The target was a Type I restriction enzyme R protein N-terminal domain-containing protein from the unclassified Parcubacteria group.

Target sequence: MSPAIHTDDTNKDLIETEIGLVPKTWENRELFVKILLDFLNKEKFLLENNLNERTITHKLAELLDIEFSKLEYDVDCEYNRMENRNMSYEESAKRLNLLDEVSTEEDELGQGITVFPDIIIHKRKDNSKNLLVIEVKKTEYANKTRGQLEETYRDFDKRKLCAYTKELKYVYGVYLEFNKKELCADKTLFFSKGEQVK

Starting binder sequence: QRSRENLLAFSDLQLMAILIILLRALENGGRPPPPSDHPNVKAARQLYADNPDLIGSDDAAERFRAIIREVRRARRRR

Predicted starting complex, target first:
């Protein structure tokens, strides 16, 4: 009897969608997929014109906010935090234990490191309602050094999502990767309880 | 090496941040990371200073990643 040809690509906890593999029992799965598809369709021109990562994040957060606010969630993103003067360390008691040890201020080259997620769906001031944390990445591979840096960024983002789903108990974390023109659905990853969903 | 042993006190996420700082320095003409009081930046600058033979080599980025990977492995053994 030979071993069955079972690839590890097939997961019991995931279902294939147009945006990649998504947790099959997640009650907001269909809504999230619809929002992502609406975003991709609506912003096709901007994506084809090499839209930068901050703009992708901002516009996606706007569509998420429209739908998830109807479900009584708050949608916050890193860029809105910078413009919202009411956000403070005390209001963001949902920070990782290692935030102060890892995050650096931007230097004169505009280079800093942060562990704040790109987008969160939660209820402000209610740690029992942490629903989704999203990391958005736009990749550009120009040379070997850049390739190593991009891989390091990807590993960093994965670890952030593990930490948020474990330490702050976000129900899911999702990693979304874009190239010049589109969402790379085959690179979509979900995280729960500190681990990648498989 | 002494700088590698000093890295054993850093968390995994800090080590990845240190690596990002180093790789950015390599992209920026191989100059050392700018000075800072932040422990992660200090560690990156020390590792840069302790490995002058890597600066300018074609595989510097891969070699720094390997150093950090070995530190993470050594930390888990403790």
């Amino acid at each position: 009897m030979s071993p069955a040809i079972h690839t590890d690509d097939t997961n019991k906890d995931l279902i294939e969608t147009e945006i990649g593999l998504v947790p099959k029992t997640w009650e907001n799965r269909e809504l999230f997929v619809k929002i992502l598809l609406d975003f991709l369709n609506k912003e096709k021109f901007l994506l084809e014109n090499n839209l930068n990562e901050r703009t992708i994040t901002h516009k996606l957060a706007e569509l998420l906010d429209i739908e998830f606010s109807k479900l009584e969630y708050d949608v916050d993103c890193e860029y809105n935090r910078m413009e919202n003067r009411n956000m403070s360390y005390e209001e963001s008691a949902k920070r990782l234990n290692l935030l102060d040890e890892v995050s650096t201020e931007e230097d004169e080259l505009g280079q800093g490191i942060t562990v704040f997620p790109d987008i969160i769906i939660h209820k402000r001031k209610d740690n029992s309602k942490n629903l989704l944390v999203i990391e958005v990445k736009k990749t550009e591979y120009a040379n070997k050094t850049r390739g190593q840096l991009e891989e390091t960024y990807r590993d960093f983002d994965k670890r952030k999502l593990c930490a948020y789903t474990k330490e702050l108990k976000y129900v899911y974390g999702v990693y979304l990767e874009f190239n010049k023109k589109e969402l790379c659905a085959d690179k979509t990853l979900f995280f729960s309880k500190g681990e990648q969903v498989k | 090496q002494r700088s590698r042993e000093n890295l054993l006190a850093f968390s995994d996420l800090q080590l990845m941040a240190i690596l990002i700082i180093l790789l950015r320095a390599l992209e920026n003409g191989g100059r050392p990371p700018p000075p800072s009081d932040h422990p992660n930046v200090k560690a990156a600058r020390q590792l840069y200073a302790d490995n002058p033979d890597l600066i300018g080599s074609d595989d510097a980025a891969e070699r720094f990643r390997a150093i950090i990977r070995e530190v993470r492995r050594a930390r888990r053994r403790r």

All structures and effects on binding described here were computed by a prediction model, not measured in the laboratory.

## Candidate 1

Leu23→Val + Leu26→Asp altered the second helix of the starting binder, the initial reference. Leu23 had packed against target Gln148 and Leu149, while Leu26 grazed target Thr145. The call was that predicted binding fell sharply. No reliable complex emerged, perhaps because valine reached less far and aspartate placed a charge beside the interface.

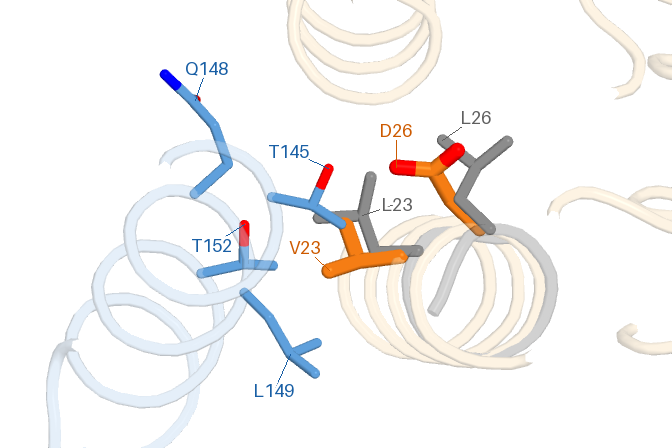
Leu23→Val + Leu26→Asp overlaid on the reference pose near target Thr145, Gln148 and Leu149, with old side chains gray, new ones orange and target residues blue. Here and below, any dashes link polar atoms that lie close in one sampled model; a bond that most other predictions lack is treated as absent in the text.

## Candidate 2

Met16→Asn + Ile20→Ser changed the same helix. Met16 had contacted target Asp155, Phe156 and Arg159, and Ile20 lay against target Ile113, Thr152, Tyr153 and Phe156. The pair greatly weakened the predicted interaction. The binder found no dependable placement, probably because small polar residues covered this largely hydrophobic patch poorly.

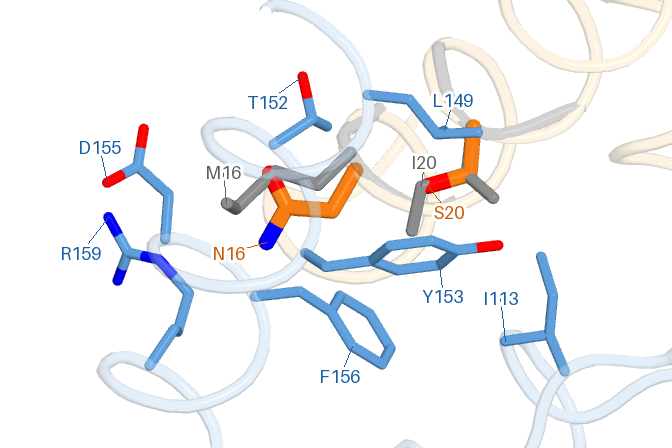
Met16→Asn + Ile20→Ser overlaid on the reference pose near target Ile113, Tyr153 and Phe156.

## Candidate 3

Met16→Leu + Asn40→Ser replaced the methionine beside target Phe156 and a third-helix residue that hydrogen-bonded to the backbone of target Glu101. The model expected improved binding, and this candidate became the reference. Leu16 packed against target Asp155 and Phe156, while Ser40 only brushed target Glu101 and Val102. Binder Arg24 gained a backbone hydrogen bond to target Gln111, and binder Ala17 left target Ile113. Leucine may have supplied similar hydrophobic coverage with less flexibility, although neither mutation was isolated.

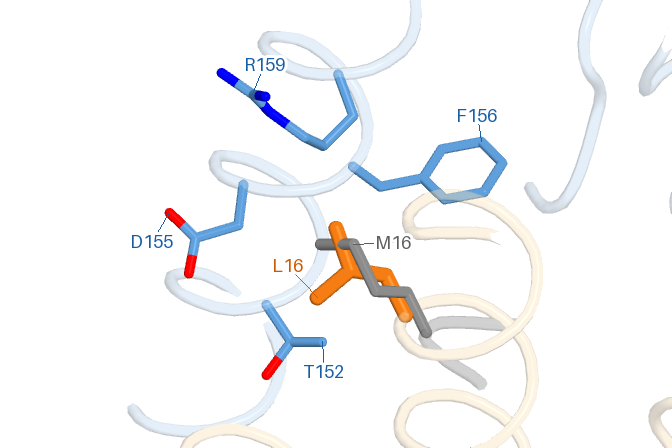
Met16→Leu beside target Asp155, Phe156 and Arg159.

## Candidate 4

Glu62→Tyr + Arg65→Lys modified the fourth helix. Glu62 had formed a salt bridge with target Lys144, while Arg65 hydrogen-bonded to target Gln148 and paired with target Glu151. The variant was predicted to bind far worse. Lys65 retained the Glu151 bridge, but Tyr62 merely skimmed Gln148. Losing the other polar links plausibly loosened this helix's hold.

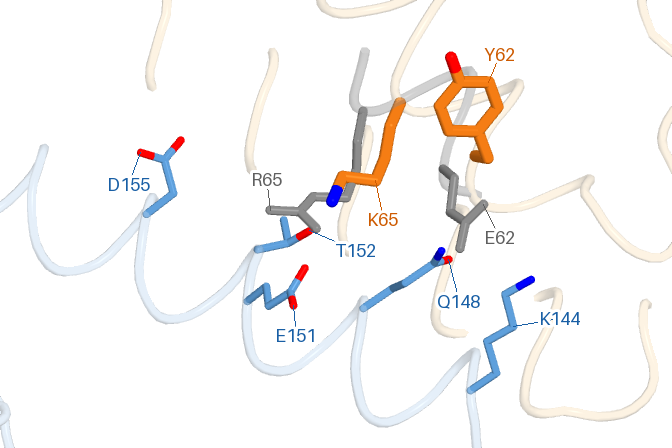
Glu62→Tyr + Arg65→Lys near target Lys144, Gln148 and Glu151.

## Candidate 5

Arg24→Leu + Glu27→Arg returned to the second helix. Arg24 had hydrogen-bonded to target Tyr153 and the Gln111 backbone, and Glu27 formed a salt bridge with target Arg146. The modelled binder bound much less avidly. No convincing pose was obtained. Leucine's side chain could not donate hydrogen bonds, and Arg27 would have faced a like charge, so either could have contributed.

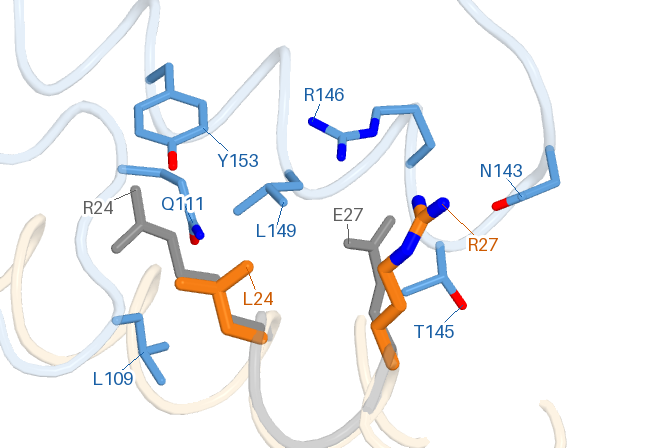
Arg24→Leu + Glu27→Arg overlaid on the reference pose near target Gln111, Arg146 and Tyr153.

## Candidate 6

Leu23→Phe + His38→Asn exchanged the leucine against target Gln148 and Leu149 and a loop histidine resting on target Glu101 and Glu106. Predicted affinity declined from the reference. Phe23 additionally reached target Thr152, and Asn38 hydrogen-bonded to the target Ser103 backbone. Binder Arg65 gained a bond to Thr152, but binder Arg24 lost its bond to target Gln111. The larger ring may have disturbed neighboring contacts.

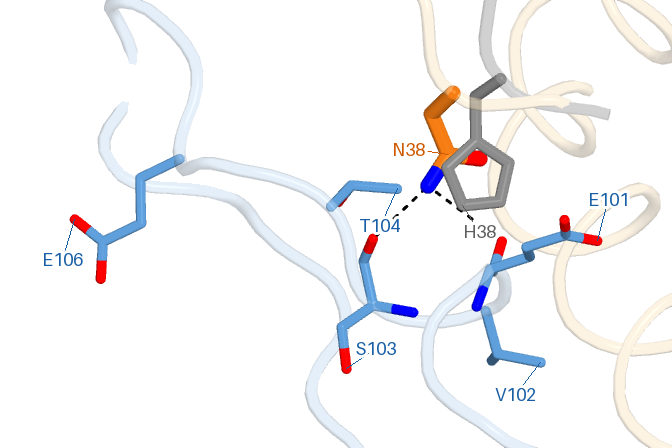
His38→Asn beside target Glu101, Ser103 and Glu106.

## Candidate 7

Leu16→Met + Arg65→Tyr replaced the leucine on target Asp155 and Phe156 and the arginine engaging target Gln148 and Glu151. Predicted binding dropped steeply. Met16 kept the leucine's partners, whereas Tyr65 made only glancing contact with target Thr152. Loss of the arginine's salt bridge and hydrogen bond was therefore the likelier cause.

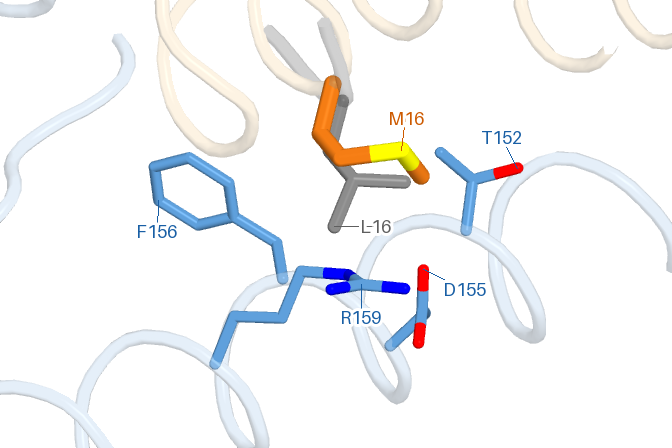
Leu16→Met beside target Asp155 and Phe156.

## Candidate 8

His38→Ser alone shortened the loop side chain lying against target Glu101 and Glu106. It strengthened the predicted interaction and was carried into the new reference. Ser38 scarcely touched target Ser103 and Thr104, but binder Gln14 now packed against target Val102, and binder Arg72 formed a salt bridge with target Asp155. Removing bulk may have let the partners settle together more favorably.

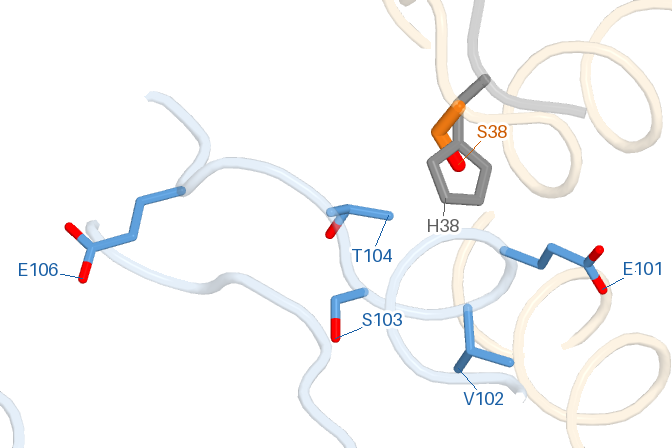
His38→Ser near target Glu101, Ser103, Thr104 and Glu106.

## Candidate 9

Ile21→Trp + Arg24→Tyr introduced aromatic rings at two positions touching target Ile113, where Arg24 also bonded to target Gln111 and Tyr153. The model expected greatly diminished binding. It could not place the binder with confidence, suggesting that the rings crowded the target loop or failed to replace arginine's hydrogen bonds.

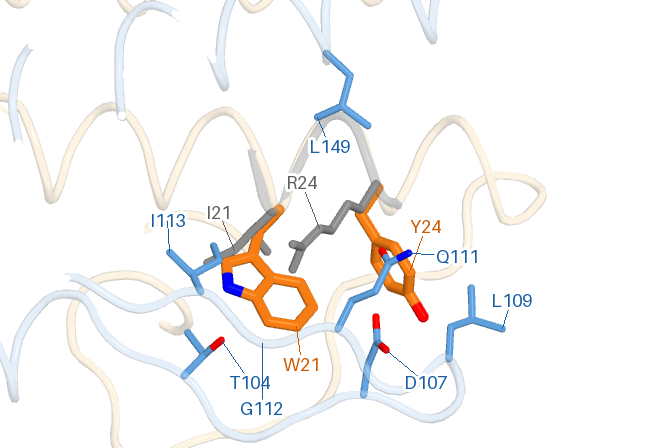
Ile21→Trp + Arg24→Tyr overlaid on the reference pose near target Gln111 and Ile113.

## Candidate 10

Leu13→Asp + Glu27→Asp affected both ends of the second helix. Leu13 had packed against target Leu98, Phe156, Arg159 and Lys160, and Glu27 paired with target Arg146. This variant probably bound far worse, by the model's estimate. No trustworthy pose remained. Aspartate likely could not replace Leu13's nonpolar packing despite the nearby positive charges, although shortening residue 27 may also have mattered.

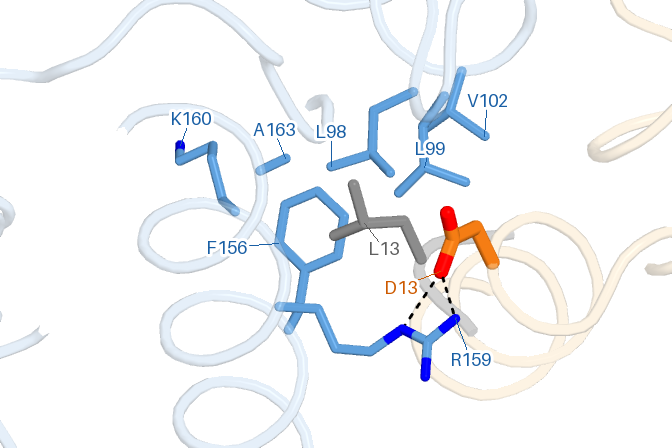
Leu13→Asp near target Leu98, Phe156, Arg159 and Lys160.

## Candidate 11

Arg24→Leu + Ser40→Asn removed the arginine bonded to target Gln111 and Tyr153 and restored the original residue where serine had brushed target Glu101 and Val102. The binder was expected to bind much less avidly. Its placement was again uncertain. Because the starting design had accommodated Asn40, suspicion fell mainly on Leu24, shared with candidate 5.

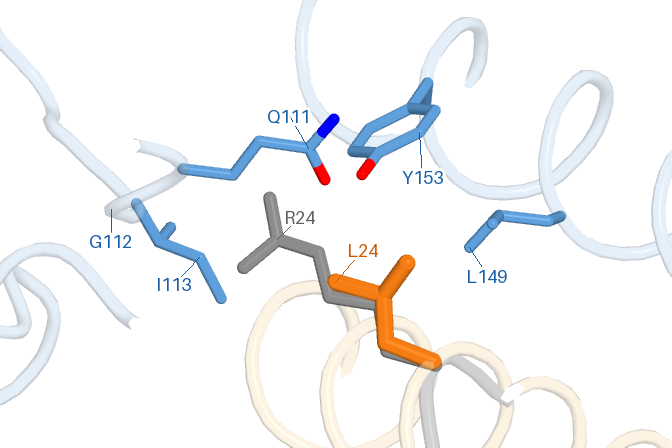
Arg24→Leu overlaid on the reference pose near target Gln111, Ile113 and Tyr153.

## Candidate 12

Ser11→Phe changed a loop residue just before the second helix that had no persistent target contact. Predicted affinity fell far below the reference. No credible complex formed, which the contacts did not explain.

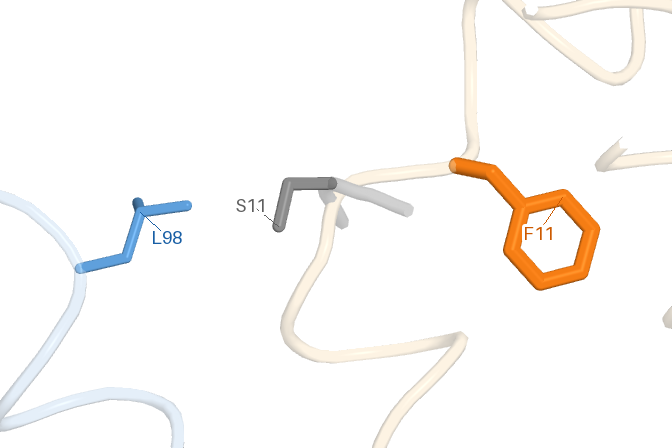
Ser11→Phe overlaid on the reference pose near target Leu98.

## Candidate 13

Leu23→Gln placed a polar amide where leucine had packed against target Gln148 and Leu149. The call was a large drop in predicted binding. The binder shifted, bringing Gln23 against target Ile113 and Phe156. Binder Leu13 moved from Phe156 to target Ala163 and Tyr164, while binder Leu16 and Leu19 left target Asp155 and Thr152, respectively. Leucine at 23 thus appeared to help hold the helix in register.

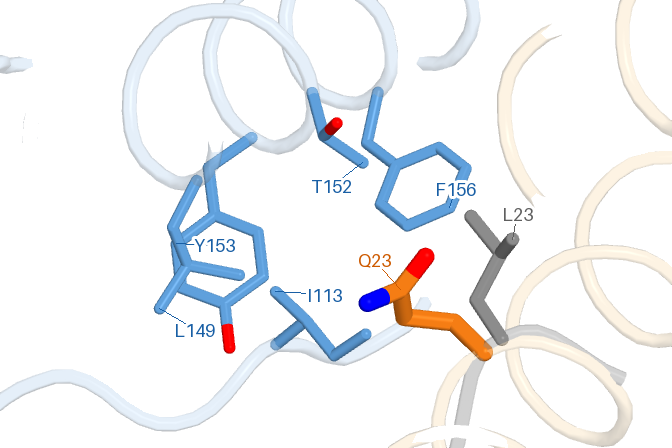
Leu23→Gln near target Ile113, Leu149 and Phe156, with the earlier binder overlaid on the variant's pose.

## Candidate 14

Ser11→Asp + Glu62→His replaced the loop serine, which lacked a steady partner, and the glutamate then resting against target Gln148. The pair severely weakened the predicted interaction. No pose was well supported. Losing an acid near target Lys144 may have hurt, but candidate 12 had shown that position 11 could be sensitive by itself.

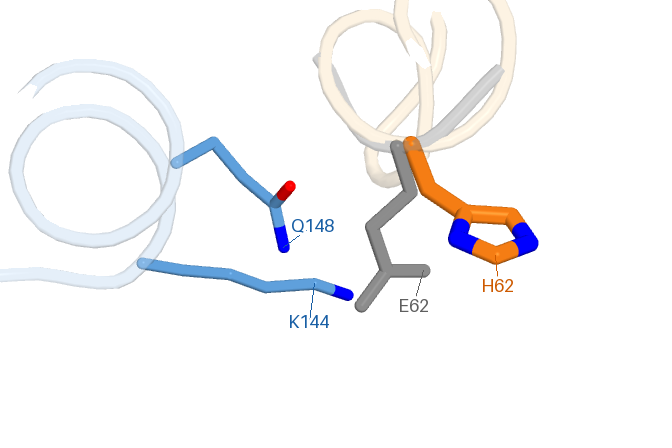
Glu62→His overlaid on the reference pose near target Lys144 and Gln148.

## Candidate 15

Arg24→Lys exchanged the basic side chain bonded to target Tyr153 and the Gln111 backbone. The model expected essentially unaltered binding, and the reference was kept. Lys24 lost the Tyr153 bond but hydrogen-bonded to the backbone of target Gly110 and Gln111. Binder Gln14 traded packing on target Val102 for a backbone bond to target Glu101. A long, positively charged donor apparently sufficed at position 24.

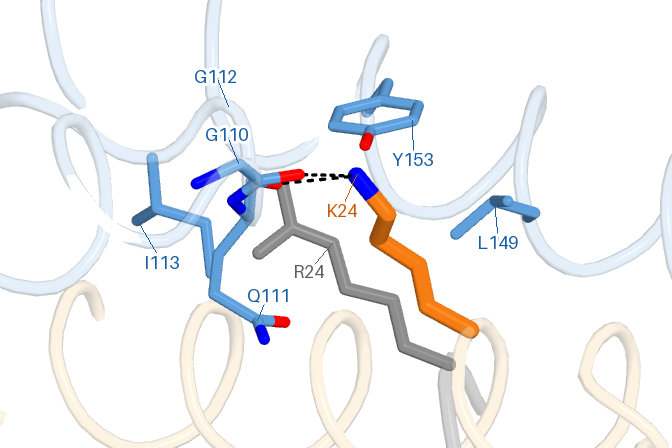
Arg24→Lys near target Gly110, Gln111 and Tyr153.

## Candidate 16

Glu27→Leu + Glu62→Asp replaced one glutamate that touched target Thr145 and paired with Arg146, and another lying against target Gln148. The variant was predicted to bind better and became the reference. Leu27 packed against target Thr145, Arg146 and Leu149, while Asp62 formed a salt bridge with target Lys144 and a hydrogen bond to Gln148. Binder Ala17 reached target Val102 and binder Arg24 bonded to the target Glu105 backbone, although binder Ile21 left target Ile113, and binder Ala61 and Arg65 lost interactions with Gln148. Added nonpolar packing, a better-placed acid or both may have outweighed the lost Arg146 bridge.

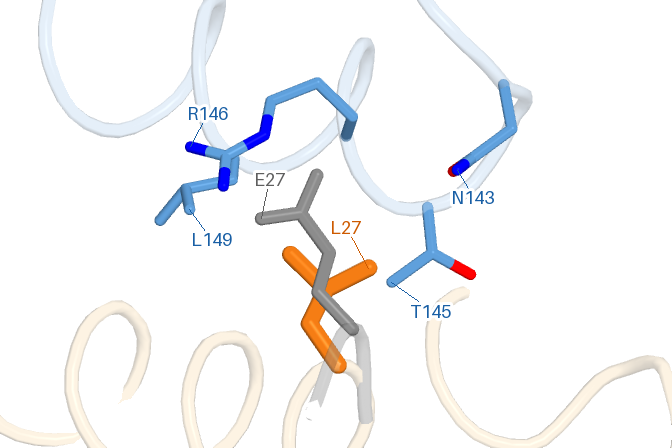
Glu27→Leu beside target Thr145, Arg146 and Leu149.

## Final design and target preferences

Candidate 16 was the best overall, carrying Met16→Leu + Glu27→Leu + His38→Ser + Asn40→Ser + Glu62→Asp. Its interface was confidently modelled, and its predicted binding far exceeded that of the starting design.

Final binder sequence: QRSRENLLAFSDLQLLAILIILLRALLNGGRPPPPSDSPSVKAARQLYADNPDLIGSDDAADRFRAIIREVRRARRRR

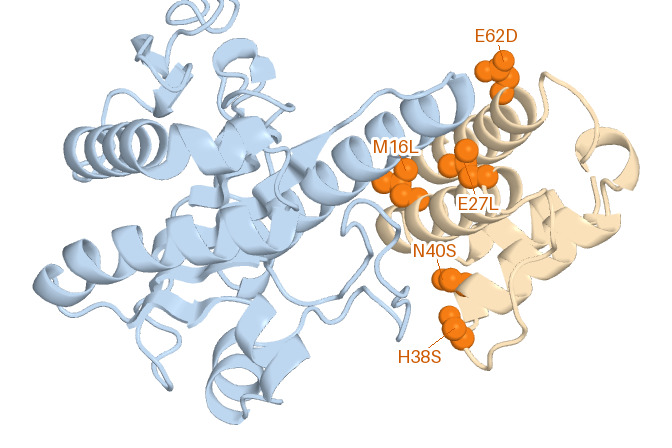
The final complex, with the target pale blue, the binder pale orange and side chains differing from the start shown as orange spheres.

The predictions favored an aliphatic face of binder Leu13, Leu16, Leu19, Ile20, Leu23 and Leu27 along the target helix from Thr145 to Lys160, covering Leu149, Tyr153, Phe156 and nearby Ile113. Binder position 24 suited arginine or lysine, able to donate hydrogen bonds to the target loop around Gln111. Small serines suited binder positions 38 and 40, with Ser40 ultimately bonding to target Asp100. Complementary charges flanked this face: binder Asp12, Asp62, Arg65 and Arg72 paired with target Arg159, Lys144, Glu151 and Asp155, respectively.

The predictions disfavored glutamine at binder position 23 and phenylalanine at 11, each tested alone. On the less certain evidence of paired mutations, they also disfavored small polar residues at 13, 16 and 20, uncharged residues at 24, and aromatic rings at 21, 62 and 65.